# Side-chain replacements in a nanobody against a DUF3783 protein

Target, a DUF3783 domain-containing protein from Eubacteriales (possibly a single domain of it): MREMVLYYNTVQNPNVAKLKGVLVRMGVRIKNITPEQVTQTVGYLAGIEGYPESEIPEVLPVIEEEMLVMRGFTSRRMDELLMNLRKAGVPKIALKAVVTESNCGWSFYHLYEEIREEHKKMSL

Starting nanobody (VHH): DVQLVESGGGLVQPGGSLRLSCAASESALGLYDMAWYRQGPGEQRELVAVIKDDGSTNYADSVKGRFTISRDNAKNMVYLLMSNLRPEDTAVYYCNRGIFIPWGQGTQVTVSS

This is the structural model for those sequences.
């Protein structure tokens, strides 16, 4: 399985270019997720066979936080990504996840809600 | 992909102590914020303790002063030292890397007379 990052961010800053530079140097494919895509399934956005595009609802929920979702990474490669981001001076990204069989059918927004809840707990 | 492996649970009397361990092959746990959670019978999973990648720690009020989270990067281990255990501490305990991933099997802690 090819390594890919689904990256969501609506705030322009120089850290985005640093992050993408790291991903390119590591040979990781980048999928930029737009606000119009947040109701699509994780599987569709990751390009996984069997996850068709969903109809876009009239009212879209809003994600206002940066997200980094990893597909096809081993634990060793996740370690390497985190080390390289730190070396490049990219601030820690709070909302991170991996694509799994169980979350492929979730909308990207549902994944966001789950990650946000877990991150909030971790911030006691 | 290799999940985190929790160990060190068991049956203990009230007032007793246990040390839980969290291990990984293929991942340097020191790169991550690490946390212990627990889930009692019929309860929702709750956060117990956090150790951040900078070494700072936080605890749920219910365990503050009794539990200590720690990390040994040389051994690639995260620990939860549980002291003065109470029956309400009975739960399956899980560790997590602060990345949204599937939970491991956990380790059972049972505090009973």

The site combined helices, strands and loops of the target. Binder CDR1 lay along the helix carrying target D79, L82, M83 and R86. CDR3 ran beside the strand formed by target K96, A97 and V98, while CDR2 and nearby framework residues met the C-terminal stretch from target E118 to L124.

All structures and effects on binding described here came from computation, with no experimental measurement behind them. Numbering is sequential along each chain and follows no antibody scheme. Replacements were always in the binder, and each variant was compared with the parent sequence, the best design up to that point.

## 1. L31->F

The predicted consequence of L31->F was weakened binding. In CDR1, leucine had rested against target D79 and M83. Phenylalanine kept the D79 contact and the backbone hydrogen bond to target R86 but lost M83, suggesting that the flat ring fitted this helix surface less well.

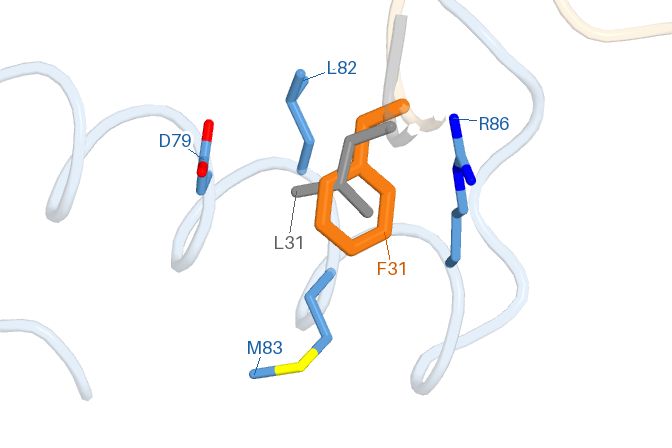
L31->F near target D79, L82, M83 and R86, with the old side chain gray, the new one orange and target residues blue. Each close-up shows one of several predicted models, with close polar atoms joined by dashes; the text follows the consensus of the predictions, so the two can differ.

## 2. S27->V + V50->M

Relative to the parent sequence, S27->V + V50->M reduced predicted binding. Valine has no hydroxyl, and the hydrogen bond from CDR1 position 27 to target D79 disappeared. In CDR2, M50 still touched target M122, but binder Y37 lost its hydrogen bond to target E118 and binder N58 left target L124. Either replacement could have been responsible.

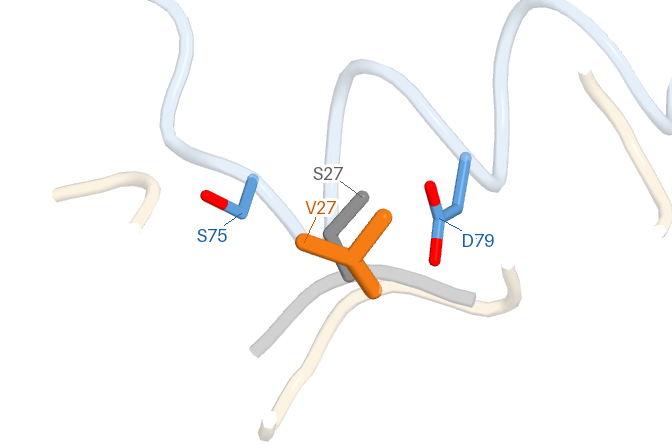
S27->V with target S75 and D79.

## 3. L31->P + V50->L

For L31->P + V50->L, the predicted outcome was a loss of affinity. Proline, which constrains the backbone, gave up all the lasting target contacts of L31. L50 stayed against target M122, but binder Y37 again lost target E118. New contacts with target M78 and K121 evidently did not compensate.

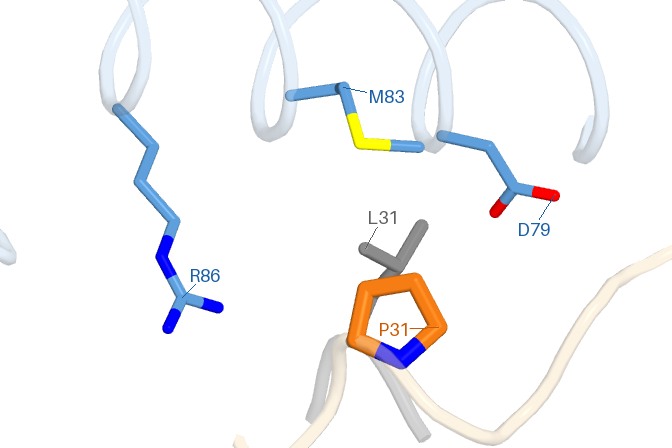
L31->P with target D79, M83 and R86.

## 4. A35->Y + Y59->E

The thing to know about A35->Y + Y59->E is that it left the modelled interaction about as strong as before. Position 35 in CDR1 lost its contact with target M122, and position 59 in CDR2 stopped grazing target L124. Both contacts appeared peripheral, and the parent sequence was retained.

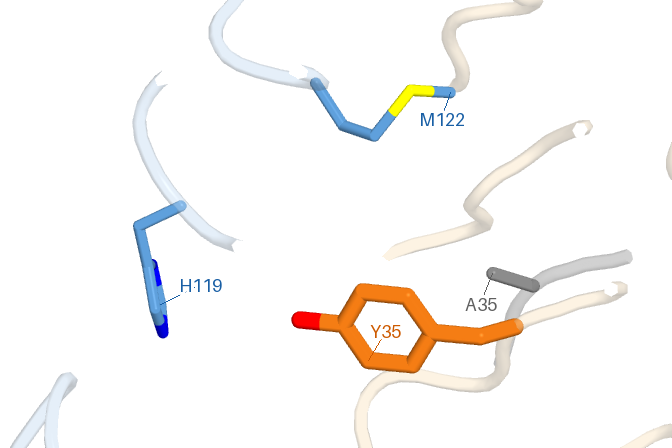
A35->Y with target H119 and M122.

## 5. Y32->R

Y32->R had the consequence of greatly weakening predicted binding. The CDR1 tyrosine had both hydrogen-bonded to target D79 and leaned against target L82. Arginine formed a salt bridge with D79 but lost L82. Complementary charge was apparently a poor substitute for a ring that covered hydrophobic surface while presenting a hydroxyl.

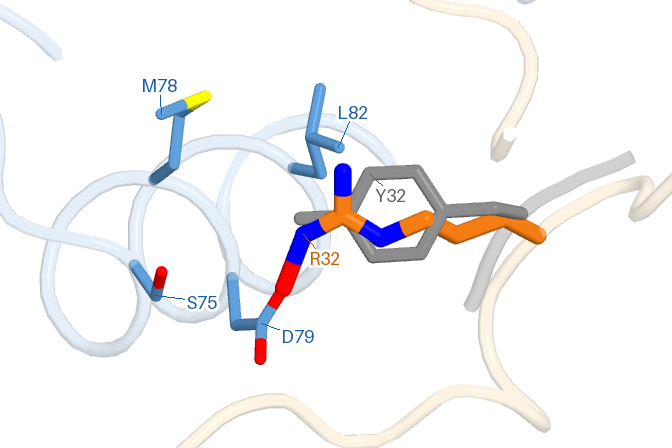
Y32->R with target S75, M78, D79 and L82.

## 6. E26->S

What E26->S did to computed binding was essentially nothing. Both side chains only skimmed target S75, R76 and D79, consistent with a tolerant CDR1 position. Binder V2 gained target M78 while CDR3 shed contacts with target A97 and I115. The replacement was not kept.

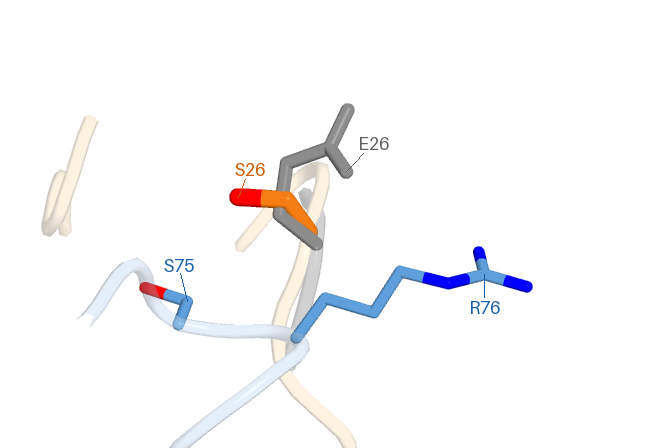
E26->S with target S75 and R76.

## 7. F100->W

The prediction for F100->W was no appreciable change in affinity. This CDR3 residue kept its backbone hydrogen bonds to target K96 and V98 and its contacts with target A97, W106 and I115. The larger ring traded target L111, E114 and E118 for target T100 and N103, seemingly an even exchange. F100 stayed in the parent sequence.

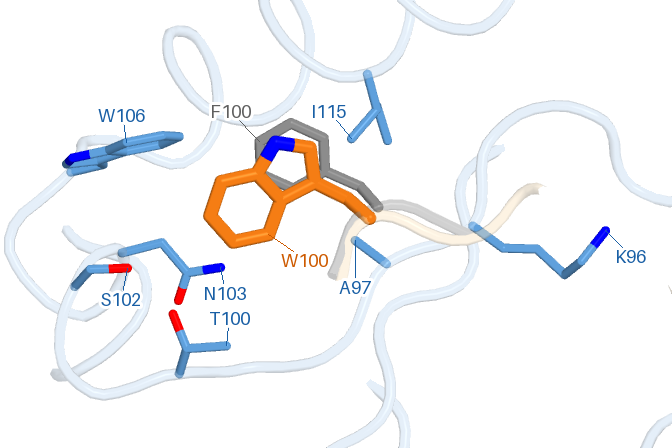
F100->W with target K96, A97, T100, N103, W106 and I115.

## 8. Y32->N + P102->T

The main point about Y32->N + P102->T is that it sharply weakened the predicted interaction. Asparagine preserved the hydrogen bond to target D79 but, like arginine, missed target L82. At the end of CDR3, threonine lost proline's contact with target T100. Binder F100 also lost target W106 and E114, although binder R97 gained a salt bridge to target D79. The result fitted a need for the ring at position 32 without isolating it.

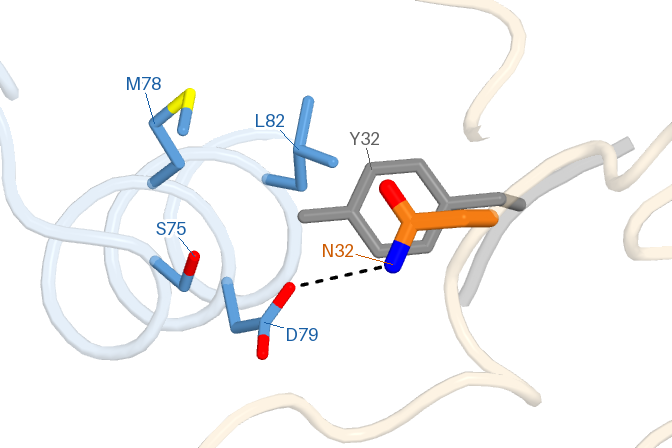
Y32->N with target S75, M78, D79 and L82.

## 9. S27->R

In the model, the consequence of S27->R was weaker binding. Serine's hydrogen bond to target D79 was lost, and arginine merely brushed that carboxylate without forming a salt bridge. As with valine, the result suggested that a short hydroxyl side chain had the geometry this spot required.

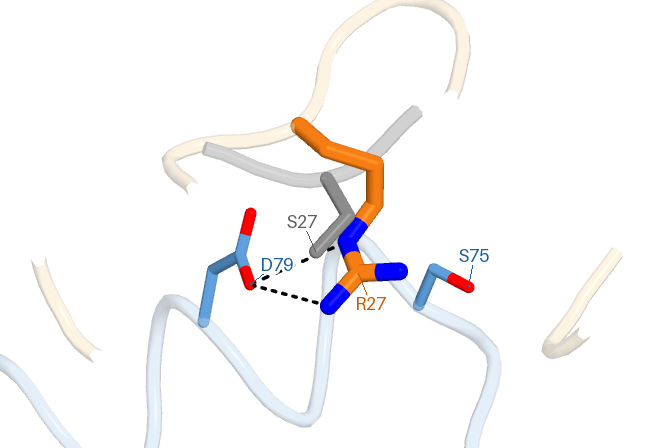
S27->R with target S75 and D79.

## 10. F100->N + I101->F

Compared with the parent sequence, F100->N + I101->F improved predicted binding. N100 gave up much of the ring's packing and the backbone bond to target K96. It kept target A97, L111 and the backbone bond to target V98, and added a hydrogen bond to target N103. Where I101 had touched only target V98, F101 also covered target M70, K96 and A97. Binder I99 gained packing and a backbone hydrogen bond with target E118.

Moving the aromatic ring one position along CDR3 may have covered the strand better while freeing position 100 for a polar contact, though neither replacement was tested alone. Both entered the parent sequence.

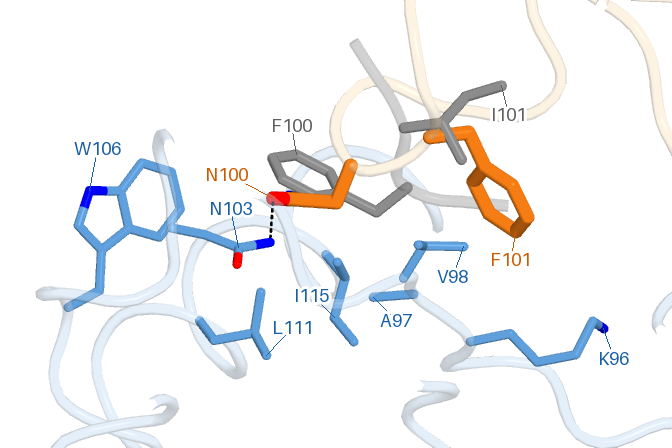
F100->N + I101->F with target K96, A97, V98, N103, W106, L111 and I115.

## 11. L31->V + A35->E

For L31->V + A35->E, a large loss of affinity was predicted. The shorter valine no longer reached target M83, and E35 only grazed target H119. The binder shifted, gaining some contacts but losing the hydrogen bonds from its Y37 and I99 to target E118, along with its L47 contact to target K121. Repulsion between the new carboxylate and target E118 was one possible cause, inseparable here from the change at position 31.

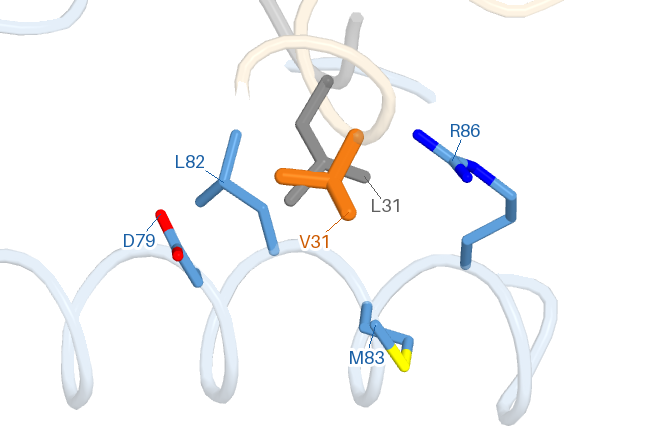
L31->V with target D79, L82, M83 and R86.

## 12. I99->R

The thing to know about I99->R is that it strengthened the modelled interaction. Arginine kept isoleucine's packing and backbone hydrogen bond with target E118 and added a salt bridge to it. Binder F101 also reached target M78, while binder D53 lost its salt bridge to target R86. The charge probably helped because it was added to that residue's existing contacts. R99 was carried forward.

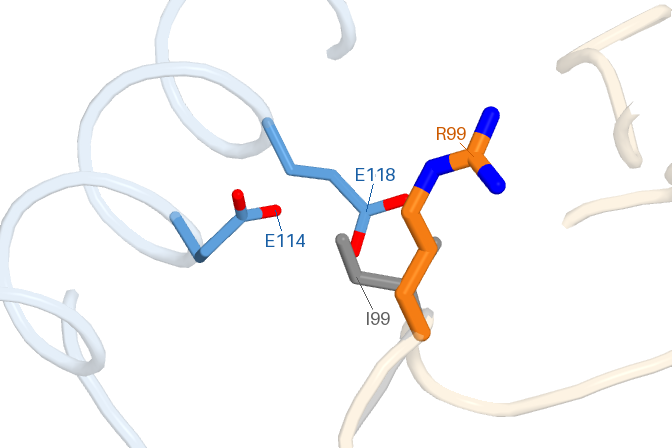
I99->R with target E114 and E118.

## 13. S27->N + L31->I

The expected consequence of S27->N + L31->I was much weaker binding. I31 retained leucine's contacts with target D79 and M83, but N27, although polar, did not reproduce serine's hydrogen bond to D79. Backbone bonds from binder E26 to target R76 and from binder A28 to target D79 also went. New bonds from binder V2 and S25 suggested that this end of the binder had settled into a different, less favorable arrangement.

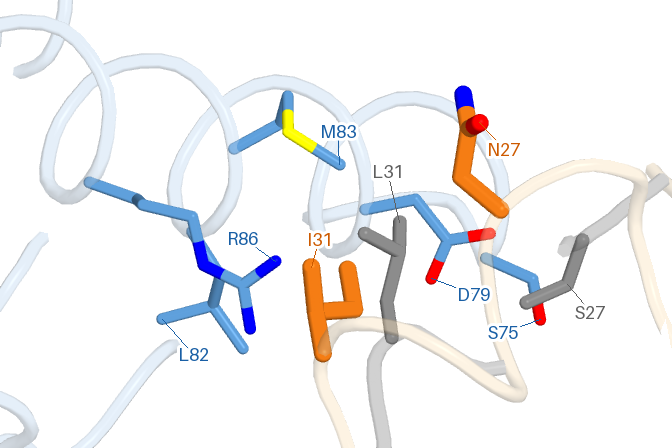
S27->N + L31->I with target S75, D79, L82, M83 and R86.

## 14. D33->L + N100->L

What D33->L + N100->L did to computed binding was reduce it. In CDR1, position 33 exchanged a salt bridge with target K92 for contact with target M122. L100 added packing against target W106 and E114 but could not hydrogen-bond to target N103, and binder F101 lost target A97. The lost polar pairings may have outweighed both the extra packing and a new salt bridge from binder R99 to target E114.

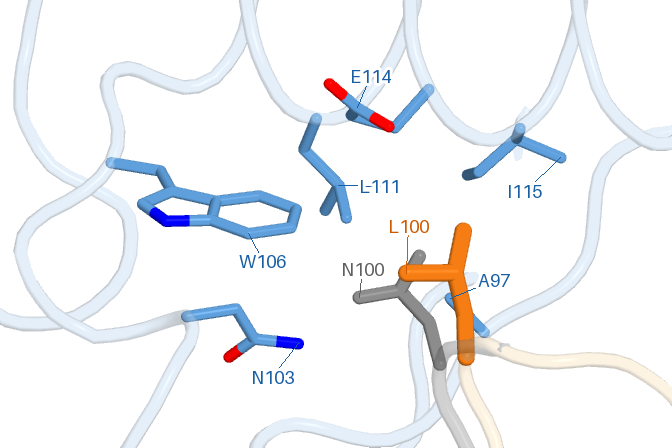
N100->L with target A97, N103, W106, L111, E114 and I115.

## 15. N58->H

For N58->H, predicted affinity was about unchanged. Both CDR2 side chains lay against target L124 and hydrogen-bonded to the target backbone, asparagine at M122 and histidine at K121. The two seemed to do equivalent jobs, and N58 was retained.

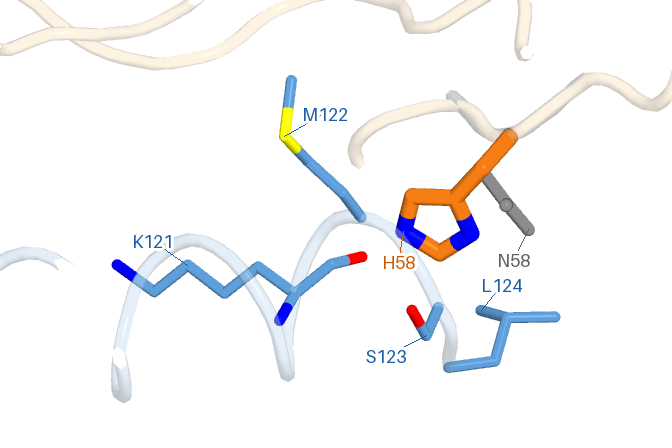
N58->H with target K121, M122, S123 and L124.

## 16. K52->M

The point to note about K52->M is that it left the predicted interaction much as it was. This CDR2 lysine had only fleeting contact with target M122 and S123, and methionine added similarly faint contact with target K92 and H119. The positive charge appeared dispensable, but the parent sequence stood.

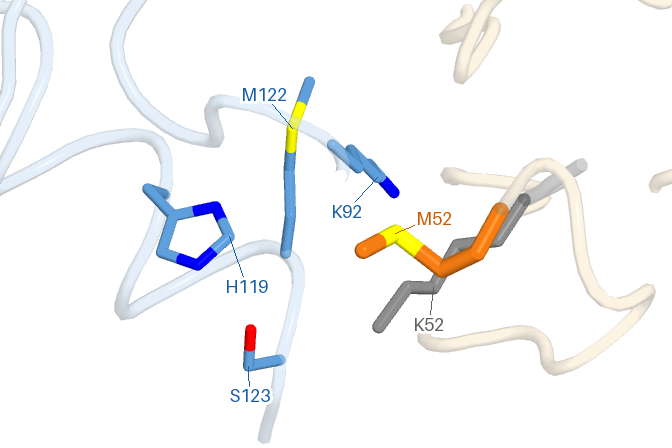
K52->M with target K92, H119, M122 and S123.

## 17. G98->Y

The modelled consequence of G98->Y was weakened binding. The CDR3 glycine had scarcely met target E118, whereas tyrosine lay against target E118 and L124 and hydrogen-bonded to the backbone of target E118 and H119. However, binder R99 lost its salt bridge to target E118. The bulky neighbor may have displaced a more valuable interaction than those it brought.

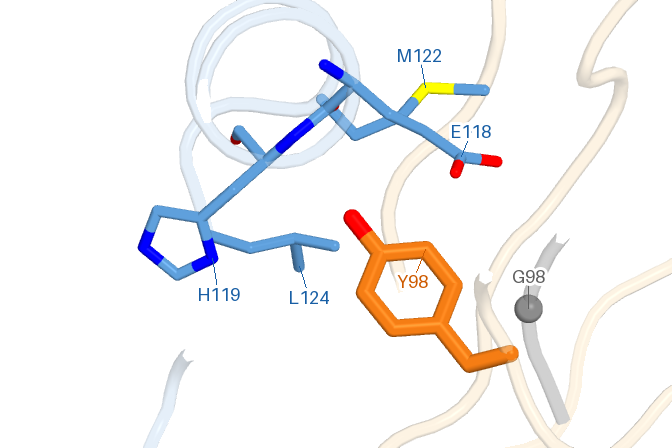
G98->Y with target E118, H119, M122 and L124.

## 18. P102->S

Relative to the parent sequence, P102->S greatly reduced predicted binding. Proline had sat against target V98, while serine made no persistent target contact. Binder N100 also lost its hydrogen bond to target N103 and its contact with target L111. Position 100 had likewise lost contacts in the variant containing T102, so proline's rigidity may have held CDR3 in shape.

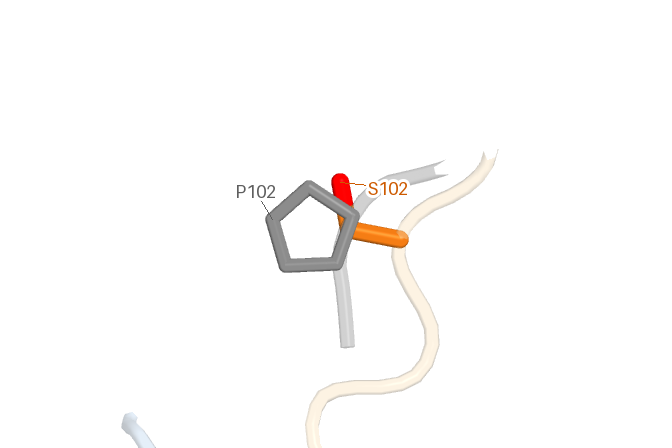
P102->S, with the old binder laid onto the new pose and no target residue close enough to be drawn.

## 19. K52->E

For K52->E, the predicted outcome was lower affinity. Glutamate only skimmed target K92, M122 and S123, and binder D53 regained its salt bridge to target R86, so the contacts did not explain the loss. Since methionine had been tolerated, the added negative charge was a likelier cause than removal of the positive one.

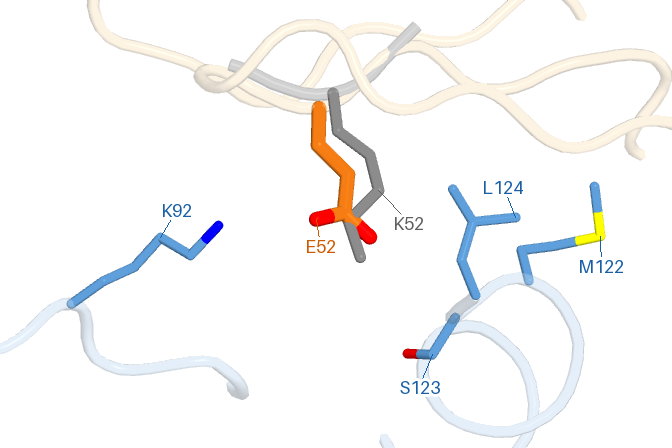
K52->E with target K92, M122, S123 and L124.

## The best design

The best design was variant 12, which carried I99->R + F100->N + I101->F. Its predicted binding was far better than that of the starting nanobody, and its interface was modelled with confidence.

Final sequence: DVQLVESGGGLVQPGGSLRLSCAASESALGLYDMAWYRQGPGEQRELVAVIKDDGSTNYADSVKGRFTISRDNAKNMVYLLMSNLRPEDTAVYYCNRGRNFPWGQGTQVTVSS

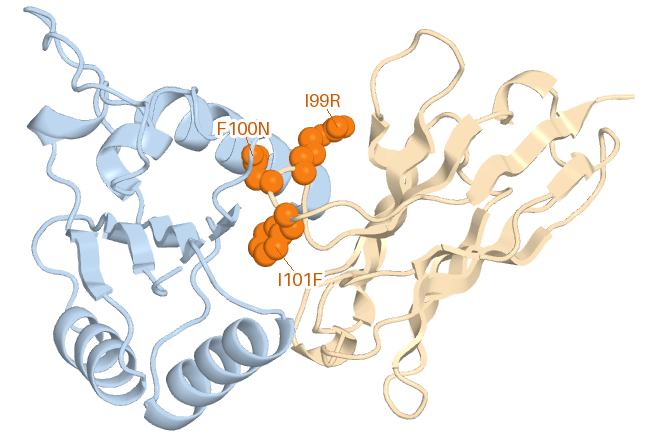
The whole final complex, with the target pale blue, the binder pale orange and side chains that differ from the start as orange spheres.

## What the predictions favor against this target

In CDR3, the predictions favored arginine at 99, pairing with target E118, which also accepted a hydrogen bond from binder Y37. They favored asparagine at 100, bonding to target N103, together with phenylalanine at 101, covering target M70, M78 and the K96 to V98 strand. Glycine at 98 and proline at 102 were best left in place, probably to give room and shape to these contacts.

In CDR1, the preferred residues were serine at 27 for target D79, leucine at 31 for target D79 and M83, and tyrosine at 32 for target D79 and L82. Aspartate at 33, facing target K92, and valine at 50 in CDR2, against target M122, were also worth keeping, although they were replaced only in combination. Positions 26 and 58 each tolerated another polar residue, and position 52 tolerated methionine.

The predictions argued against trading a well-fitted hydrogen bond or ring for charge alone, adding bulk at 98, and placing glutamate at 52 or, less certainly, at 35.